A surface that mixes carboxylates and amides with aliphatic side chains and prolines poses an awkward chemical problem: a binder has to cover the greasy parts without stripping water from polar groups it cannot satisfy. Here that surface belongs to the Novosphingobium quinol monooxygenase YgiN, and the binder is a nanobody. All structures and outcomes below come from computational prediction, not measurement.

Target sequence: MQITAIVRLEVKPESMDAISATMREAIDVASAKPDCAMIDVTLAANDDPVMYLYEKWSSQDALDAHVASDFMQDLLGKLPGWLTAPPQVTIARTLQNEPVEG

Starting nanobody: QVQLQESGGGTVQPGGSLKLSCSAAPEYTSSIYYMGWFRQAPGQEREFVAGISWRGGKTYYADSVKGRFTISRDNAMNAVYLQMNSVKAEDTAVYYCAAGTNKYGVLWPELIDYWGQGTQVTVSS

Here is the predicted structure of the unmutated complex.
Amino acid sequence: MQITAIVRLEVKPESMDAISATMREAIDVASAKPDCAMIDVTLAANDDPVMYLYEKWSSQDALDAHVASDFMQDLLGKLPGWLTAPPQVTIARTLQNEPVEG
Amino acid sequence: QVQLQESGGGTVQPGGSLKLSCSAAPEYTSSIYYMGWFRQAPGQEREFVAGISWRGGKTYYADSVKGRFTISRDNAMNAVYLQMNSVKAEDTAVYYCAAGTNKYGVLWPELIDYWGQGTQVTVSS
């Protein structure tokens, strides 16, 4: 079952450049995996130092394998130095299209 | 209550060494992603010291202890150890064993699911 990971990151303002560089690498790493259907890393539309990530994965197991990878484990270890609060992570599933009326 | 069993705290001279131990009861081990150590000095927030991932064995250290402390694990004993070398007065704190079932929780006290009762480490000249 395809899932969506929705992530909100509250970033220390002085760390925005560093986390942005790492997030560009994260996009390359995730999007190279066949199980990653989409990854989008965005900034708050105002000047708040907040990032939002939207990722679609083919299954929970696929996302879990990605998180366990060396790259992601290293990234997670850097986050306390870059964030003012723990990452907020929500897992969702795709809403199905309605059947054609018969 | 969580069944984390801590030991090894005590008083040590500056520059000395101490080893902390923590074990988890077997019924908790299948859900644990990380184990590690946090510490809290009087009047301060609980802060990360060291952590280890349960599957890959990747280790994480606070900058203040890097090069002086070593975390290790024994999967057969469901245990983690903190070897503290070259201790300084600023290492004086209550040290808490921590275990987390959240993939993001290794370095965030807010995401730790299980805490030990704490063991006092005092560095005094």

Numbering is sequential along each chain, not an antibody scheme. Initially, the nanobody's Tyr34 (CDR1), Lys58 and Tyr60 (CDR2) gather around target Gln73. In CDR3, Lys103 pairs with target Asp64, and Trp108 lies across target Pro80, Leu83, Ala85, Pro86 and Pro87. Each variant modifies the incumbent, the best design so far.

## Variant 1

Binding-wise, the G56R, K58H variant is predicted to be improved. In CDR2, Gly56 has no lasting contact, whereas Arg56 forms a salt bridge with target Asp70 and touches Ala68, hydrogen bonding to its backbone. His58 keeps lysine's contact with target Gln73 and adds Asp74. Better coverage of this acidic helix plausibly helps, and both substitutions carry forward.

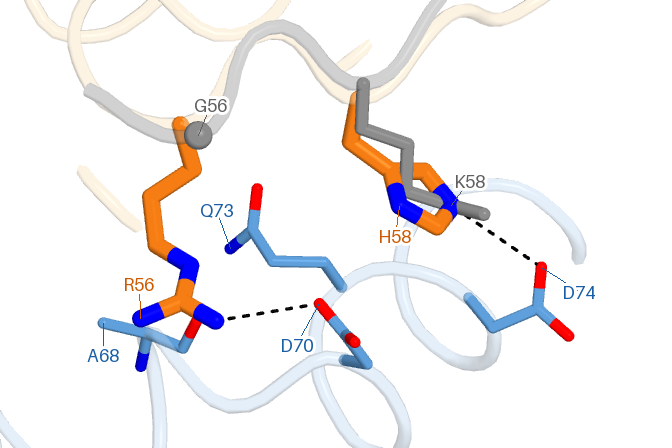
K58H and G56R near target Ala68, Asp70, Gln73 and Asp74, with old side chains gray, new ones orange and target residues blue. Each close-up shows one of several predicted models, with close polar atoms joined by dashes; the text follows the consensus of the predictions, so the two can differ.

## Variant 2

S31R, R56G, G100D and K103R together are expected to lower affinity. Binder positions 31 and 100 make no stable contact either way, and Arg103 preserves the salt bridge to target Asp64. The likeliest cost is Gly56 surrendering target Ala68 and Asp70, though binder Leu107 also leaves target Gly77.

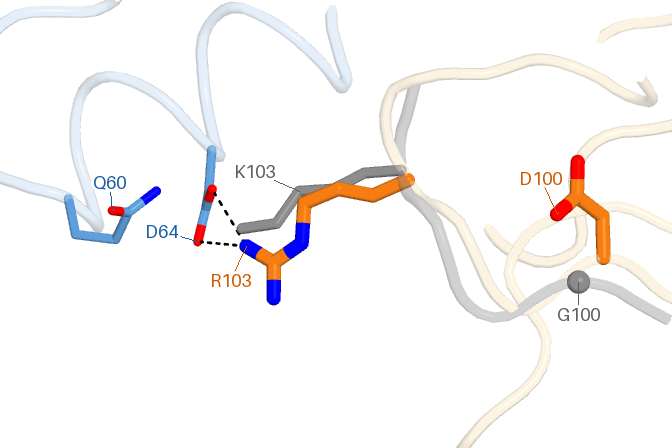
K103R and G100D with target Gln60 and Asp64.

## Variant 3

The Y34R, Y60R, Y104I, L111I variant is, as modelled, a much weaker binder. It cannot be placed reliably, so its contacts are unknown. The replaced tyrosines serve target Gln73 and Gly77 (Tyr34 and Tyr60 between them) and Val67 and Val89 (Tyr104); flexible arginines and a shorter isoleucine may substitute poorly for flat rings.

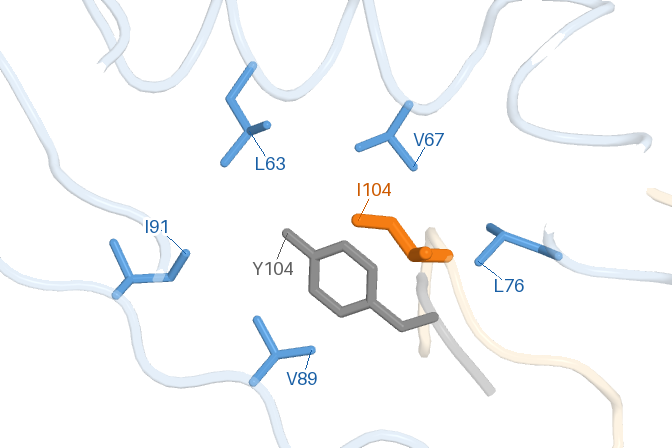
Y104I, laid onto the incumbent's pose, with target Leu63, Val67, Leu76, Val89 and Ile91.

## Variant 4

G100V with W108M, against the incumbent, computes as worse. Val100, like glycine, makes no persistent contact. Met108 retains most of tryptophan's nonpolar patch but loses target Pro87. Nearby contacts reshuffle: binder Phe48 gains target Pro80, while binder Tyr104 trades target Val89 for Leu63. Neither substitution can be blamed individually.

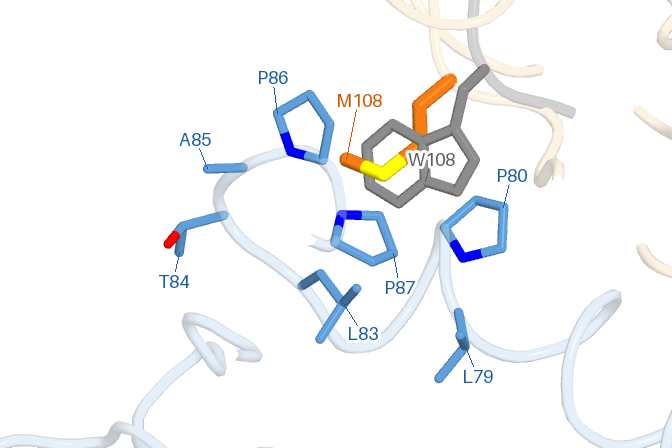
W108M among target Leu79, Pro80, Leu83 and Thr84 through Pro87.

## Variant 5

For binding, the Y104G, W108R, E110Y, L111N variant is predicted to be severely impaired. No dependable complex emerges. These CDR3 changes remove the ring beside target Val67, put a charge where tryptophan covers the proline-rich patch, and replace both residues resting on target Pro86. Lost hydrophobic burial is a reasonable guess.

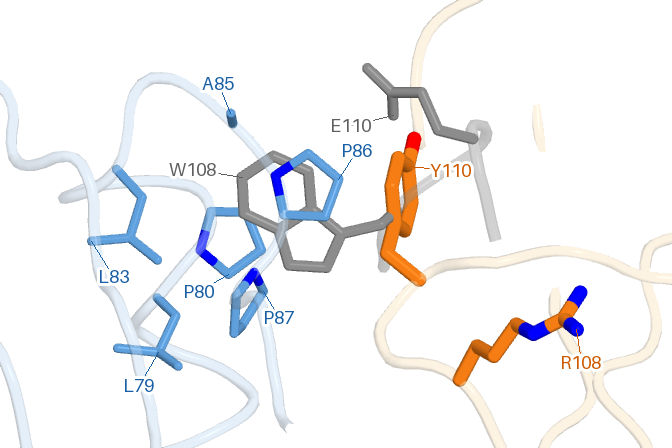
W108R and E110Y, overlaid on the incumbent's pose, with target Leu79, Pro80, Leu83 and Ala85 through Pro87.

## Variant 6

Y28I, R56G and H58S should, by the prediction, lower affinity sharply. The docking is uncertain. Tyr28 has no regular contact to lose, but Arg56 and His58 span target Ala68, Asp70, Gln73 and Asp74, and glycine and serine are probably too short to do so.

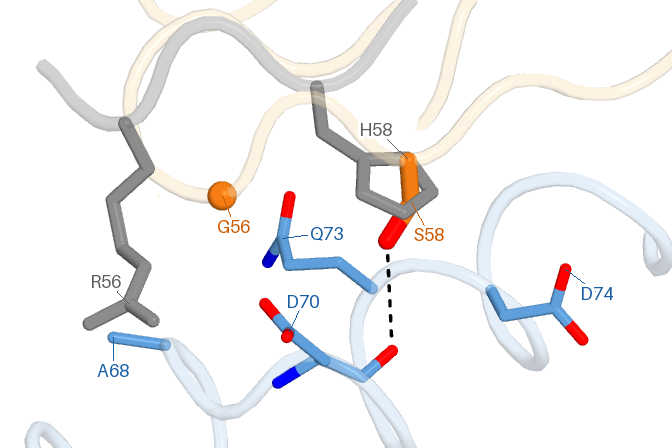
H58S and R56G with target Ala68, Asp70, Gln73 and Asp74.

## Variant 7

Modelled with the target, the Y34F, V106L, W108F, L111E variant seems a far weaker binder. No trustworthy pose results. Phe34 lacks the hydroxyl for bonding to target Gln73, Leu106 adds bulk near target Leu76, Phe108 shrinks the ring over the prolines, and Glu111 brings charge toward target Pro86. Their effects cannot be separated.

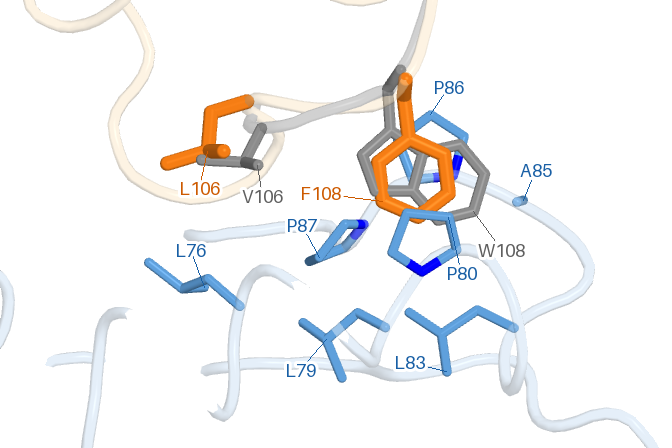
W108F and V106L with target Leu76, Leu79, Pro80, Leu83 and Ala85 through Pro87.

## Variant 8

Y34G, S53F, V106I and W108M give a far worse prediction than the incumbent. The binding mode is unresolved. Gly34 removes a ring from beside target Gln73, while Phe53 introduces one where serine only grazes that residue. A cavity, crowding or the two nonpolar CDR3 swaps could each contribute.

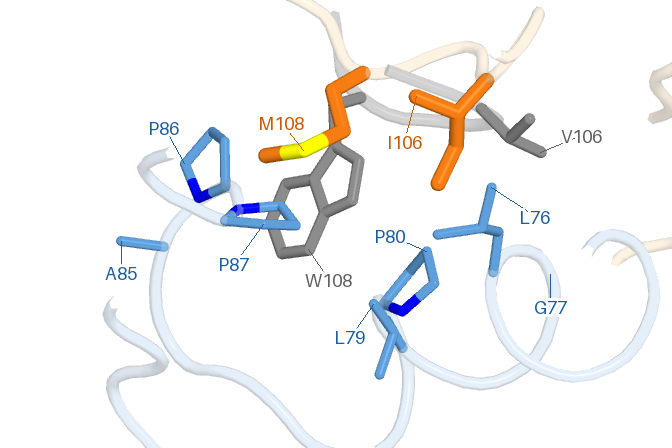
W108M and V106I, superposed on the incumbent's pose, with target Leu76, Gly77, Leu79, Pro80 and Ala85 through Pro87.

## Variant 9

Predicted binding of the Y34F, S53T, R56Y, E110D variant is impaired. Phe34 loses target Gln73 without finding another partner. Tyr56 keeps target Ala68 but forfeits the backbone hydrogen bond and the Asp70 salt bridge. Thr53 stays marginal, and the shorter Asp110 hardly reaches target Pro86. These uncompensated losses probably add up.

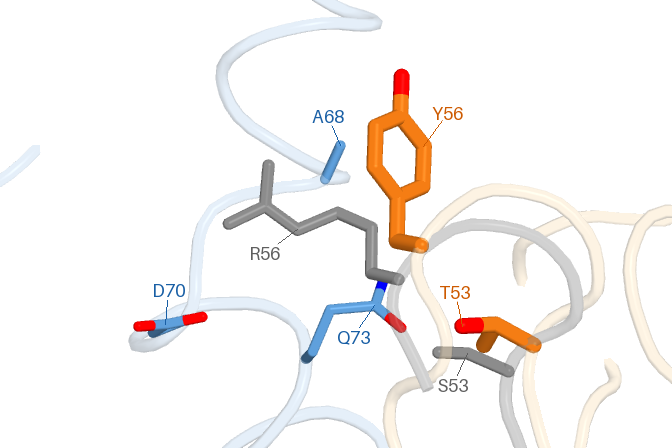
R56Y and S53T with target Ala68, Asp70 and Gln73.

## Variant 10

S30F, R56G, H58K and K103R are expected to cut affinity substantially. The complex is too uncertain to read. CDR2 reverts to its starting sequence, removing the arginine that engages target Asp70. Since the starting design does dock, changing the noncontacting Ser30 or Lys103, partner of target Asp64, may add to the damage.

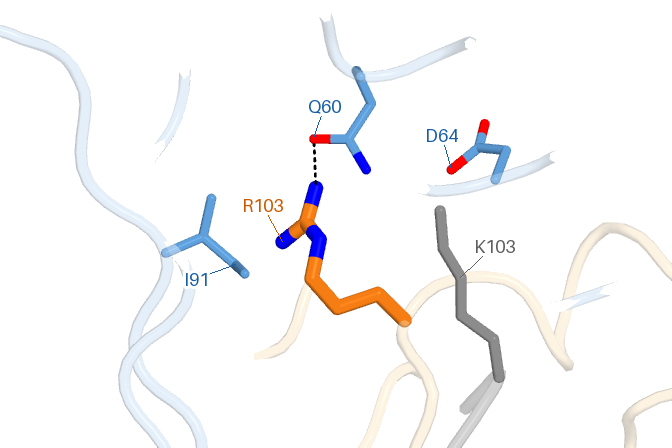
K103R with target Gln60, Asp64 and Ile91.

## Variant 11

The Y34F, G100V, T101L, W108M variant models as a much stronger binder. Phe34 exchanges target Gln73 for Leu76 and Gly77, a setting suited to a ring without a hydroxyl, and binder Tyr60 moves its hydrogen bonding from target Gln73 to Asp74. Met108 again covers the nonpolar patch except target Pro87. Val100 and Leu101 have no lasting target contacts.

G100V and W108M lose by themselves in variant 4, so adding Y34F and T101L makes the difference. Yet Y34F also appears in losing variants, suggesting that context matters, perhaps through the shape of CDR3. All four carry forward.

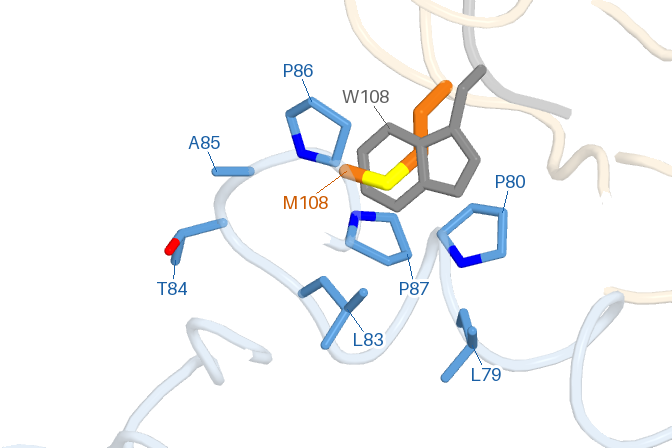
W108M beside target Leu79, Pro80, Leu83 and Thr84 through Pro87.

## Variant 12

F34T, K103L and E110F compute as far worse than the new incumbent. No credible pose is found. Threonine probably cannot fill Phe34's place against target Leu76 and Gly77, and leucine removes the positive charge beside target Asp64. What Phe110 does at target Pro86 is unknown.

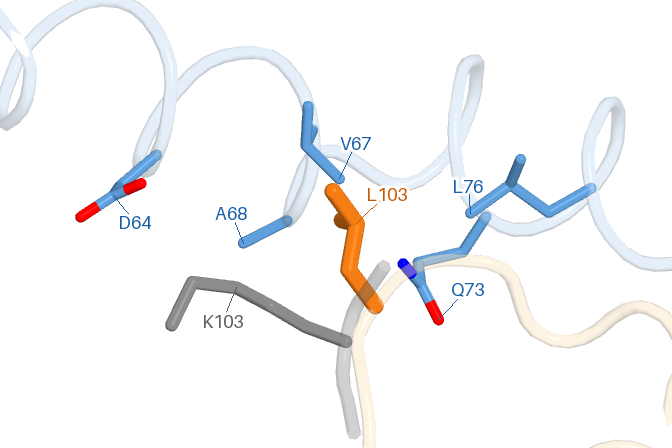
K103L, placed on the incumbent's pose, with target Asp64, Val67, Ala68, Gln73 and Leu76.

## Variant 13

Binding-wise, the Y60D, L111I variant is predicted to be heavily impaired. Asp60 still touches target Gly77 and Lys78 but loses tyrosine's hydrogen bond and packing with Asp74, which it may also repel. Ile111 keeps target Pro86, making Y60D the likelier cause. Binder Lys103 regains its salt bridge to target Asp64, without rescuing the prediction.

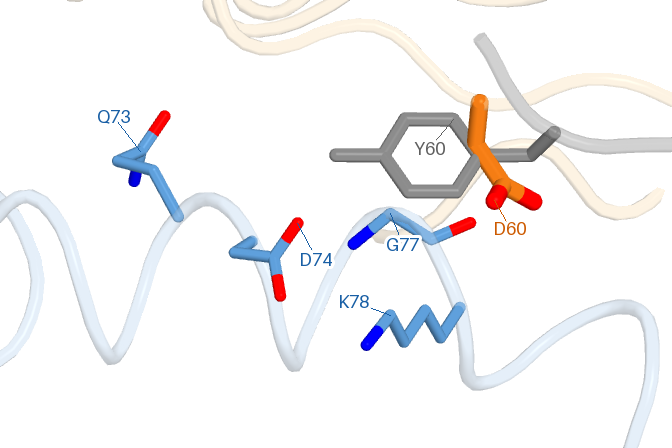
Y60D with target Gln73, Asp74, Gly77 and Lys78.

## Variant 14

Y33R and F34W in CDR1 are expected to lower affinity greatly. Arg33 only brushes target Gln73, as tyrosine does, and Trp34 keeps target Leu76 and Gly77. Binder His58 loses a hydrogen bond to target Asp74, but the contacts do not explain so large a drop.

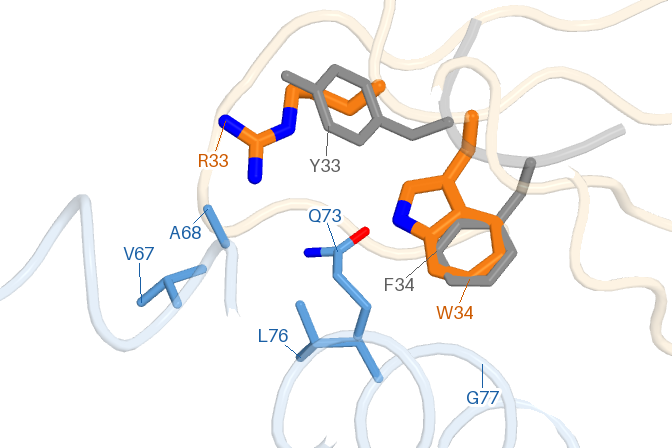
F34W and Y33R with target Val67, Ala68, Gln73, Leu76 and Gly77.

## Variant 15

In the modelled complex, the S53N, R56F, L111Q variant appears a stronger binder. Asn53 hydrogen bonds to target Gln73, where serine makes no stable contact. Phe56 gives up the salt bridge but lies along target Ser69, Asp70 and Gln73, and binder His58 switches its hydrogen bond from target Asp74 to Asp70. Gln111 keeps target Pro86. Position 56 apparently needs no charge when a neighbour satisfies the carboxylate. All three carry forward.

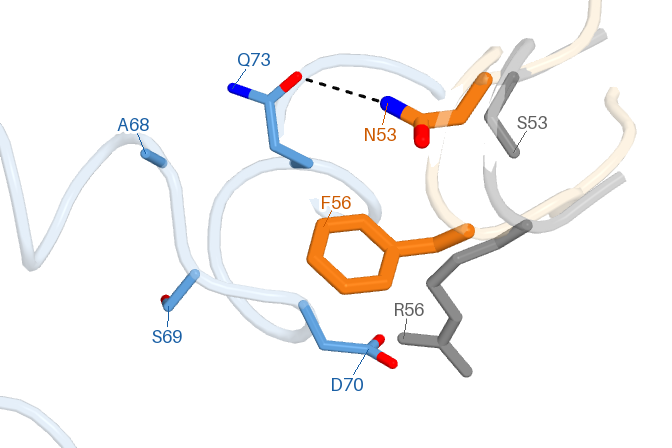
R56F and S53N with target Ala68, Ser69, Asp70 and Gln73.

## Variant 16

V106F with Q111W predicts far worse than this incumbent. Its placement is unreliable. Val106 by now nestles among target Leu76, Leu79, Pro80 and Pro87, where phenylalanine may not fit. Trp111 also adds considerable bulk near target Pro86.

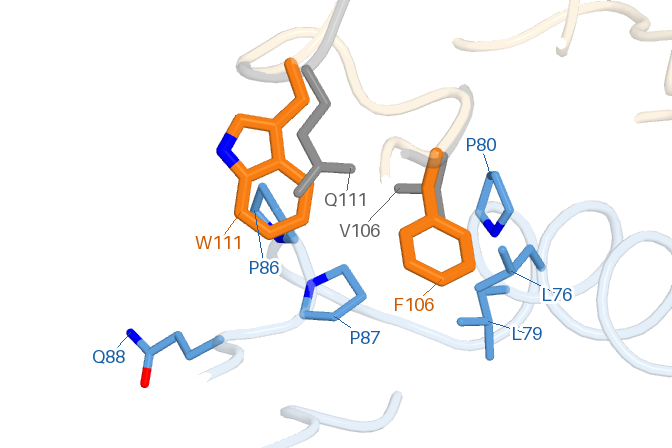
V106F and Q111W, mapped onto the incumbent's pose, with target Leu76, Leu79, Pro80 and Pro86 through Gln88.

## Variant 17

In binding terms, the F34Y, Y104K, G105L, V106G variant is predicted to suffer badly. The model settles on no convincing arrangement. Tyr104 hydrogen bonds to target Gln60 and Asp64 while covering Leu63 and Val67, a dual role lysine probably cannot fill. Gly106 removes the side chain from a nonpolar hollow, Leu105 may stiffen the loop, and Tyr34 restores a hydroxyl near target Leu76.

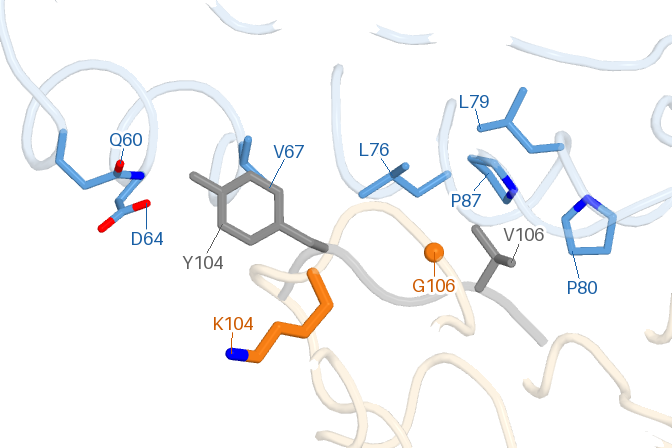
Y104K and V106G with target Gln60, Asp64, Val67, Leu76, Leu79, Pro80 and Pro87.

## Variant 18

Y60H and L107V are expected to weaken affinity considerably. No well-defined complex forms. Leu107 only skims target Pro80, whereas Tyr60 bonds to target Asp74 and rests against Gly77 and Lys78. Histidine's shorter reach is the more obvious suspect, though neither change is isolated.

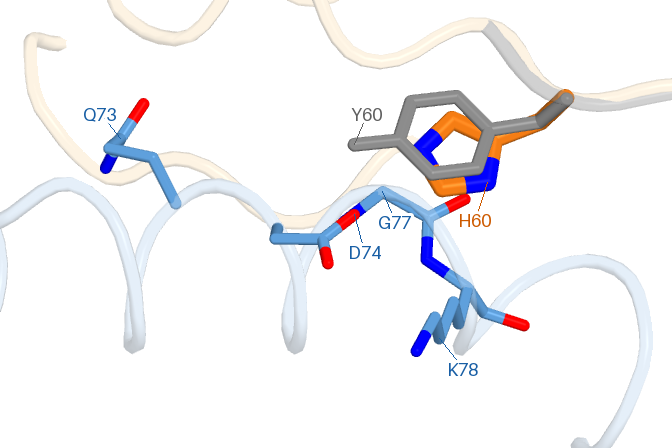
Y60H, set onto the incumbent's pose, with target Gln73, Asp74, Gly77 and Lys78.

## What the predictions favor

The overall best is variant 15, with a confidently modelled interface and far better predicted binding than the start. Its net substitutions are Y34F, S53N, G56F, K58H, G100V, T101L, W108M and L111Q.

Final nanobody: QVQLQESGGGTVQPGGSLKLSCSAAPEYTSSIYFMGWFRQAPGQEREFVAGINWRFGHTYYADSVKGRFTISRDNAMNAVYLQMNSVKAEDTAVYYCAAVLNKYGVLMPEQIDYWGQGTQVTVSS

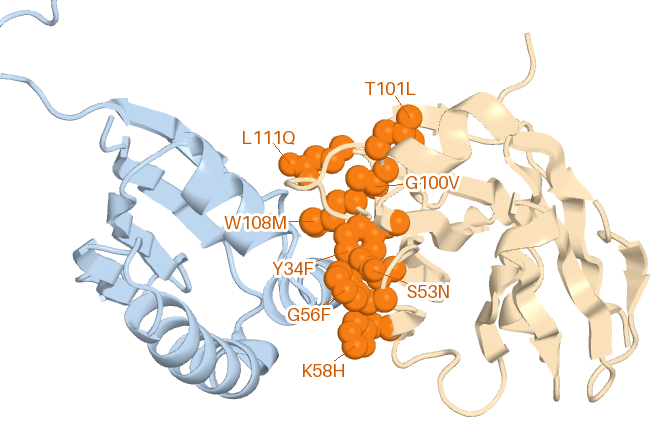
The whole final complex, target pale blue and binder pale orange, with side chains that differ from the start as orange spheres.

Substitutions come in groups here, so individual preferences remain inferences. Along the target's polar stretch from Asp70 to Asp74, the predictions favor rings and hydrogen bonding from CDR2: Asn53 for target Gln73, Phe56 and His58 around target Asp70, and Tyr60 for target Asp74. In CDR3, they favor Lys103 beside target Asp64 and Tyr104 spanning the polar and aliphatic groups from target Gln60 to Val67.

On the nonpolar side, they favor moderately sized hydrophobes: Phe34 against target Leu76 and Gly77, Val106 among the target's leucines and prolines, and Met108 over target Pro80, Leu83 and Ala85, accompanied by binder Val100 and Leu101. Target Pro86 accepts the polar Glu110 and Gln111.

Avoid returning binder position 56 to glycine, replacing Tyr60 or Tyr104, enlarging Val106, swapping the ring at 34 for a small side chain, or putting charge at 108. Every variant containing one of those changes is predicted to bind less well.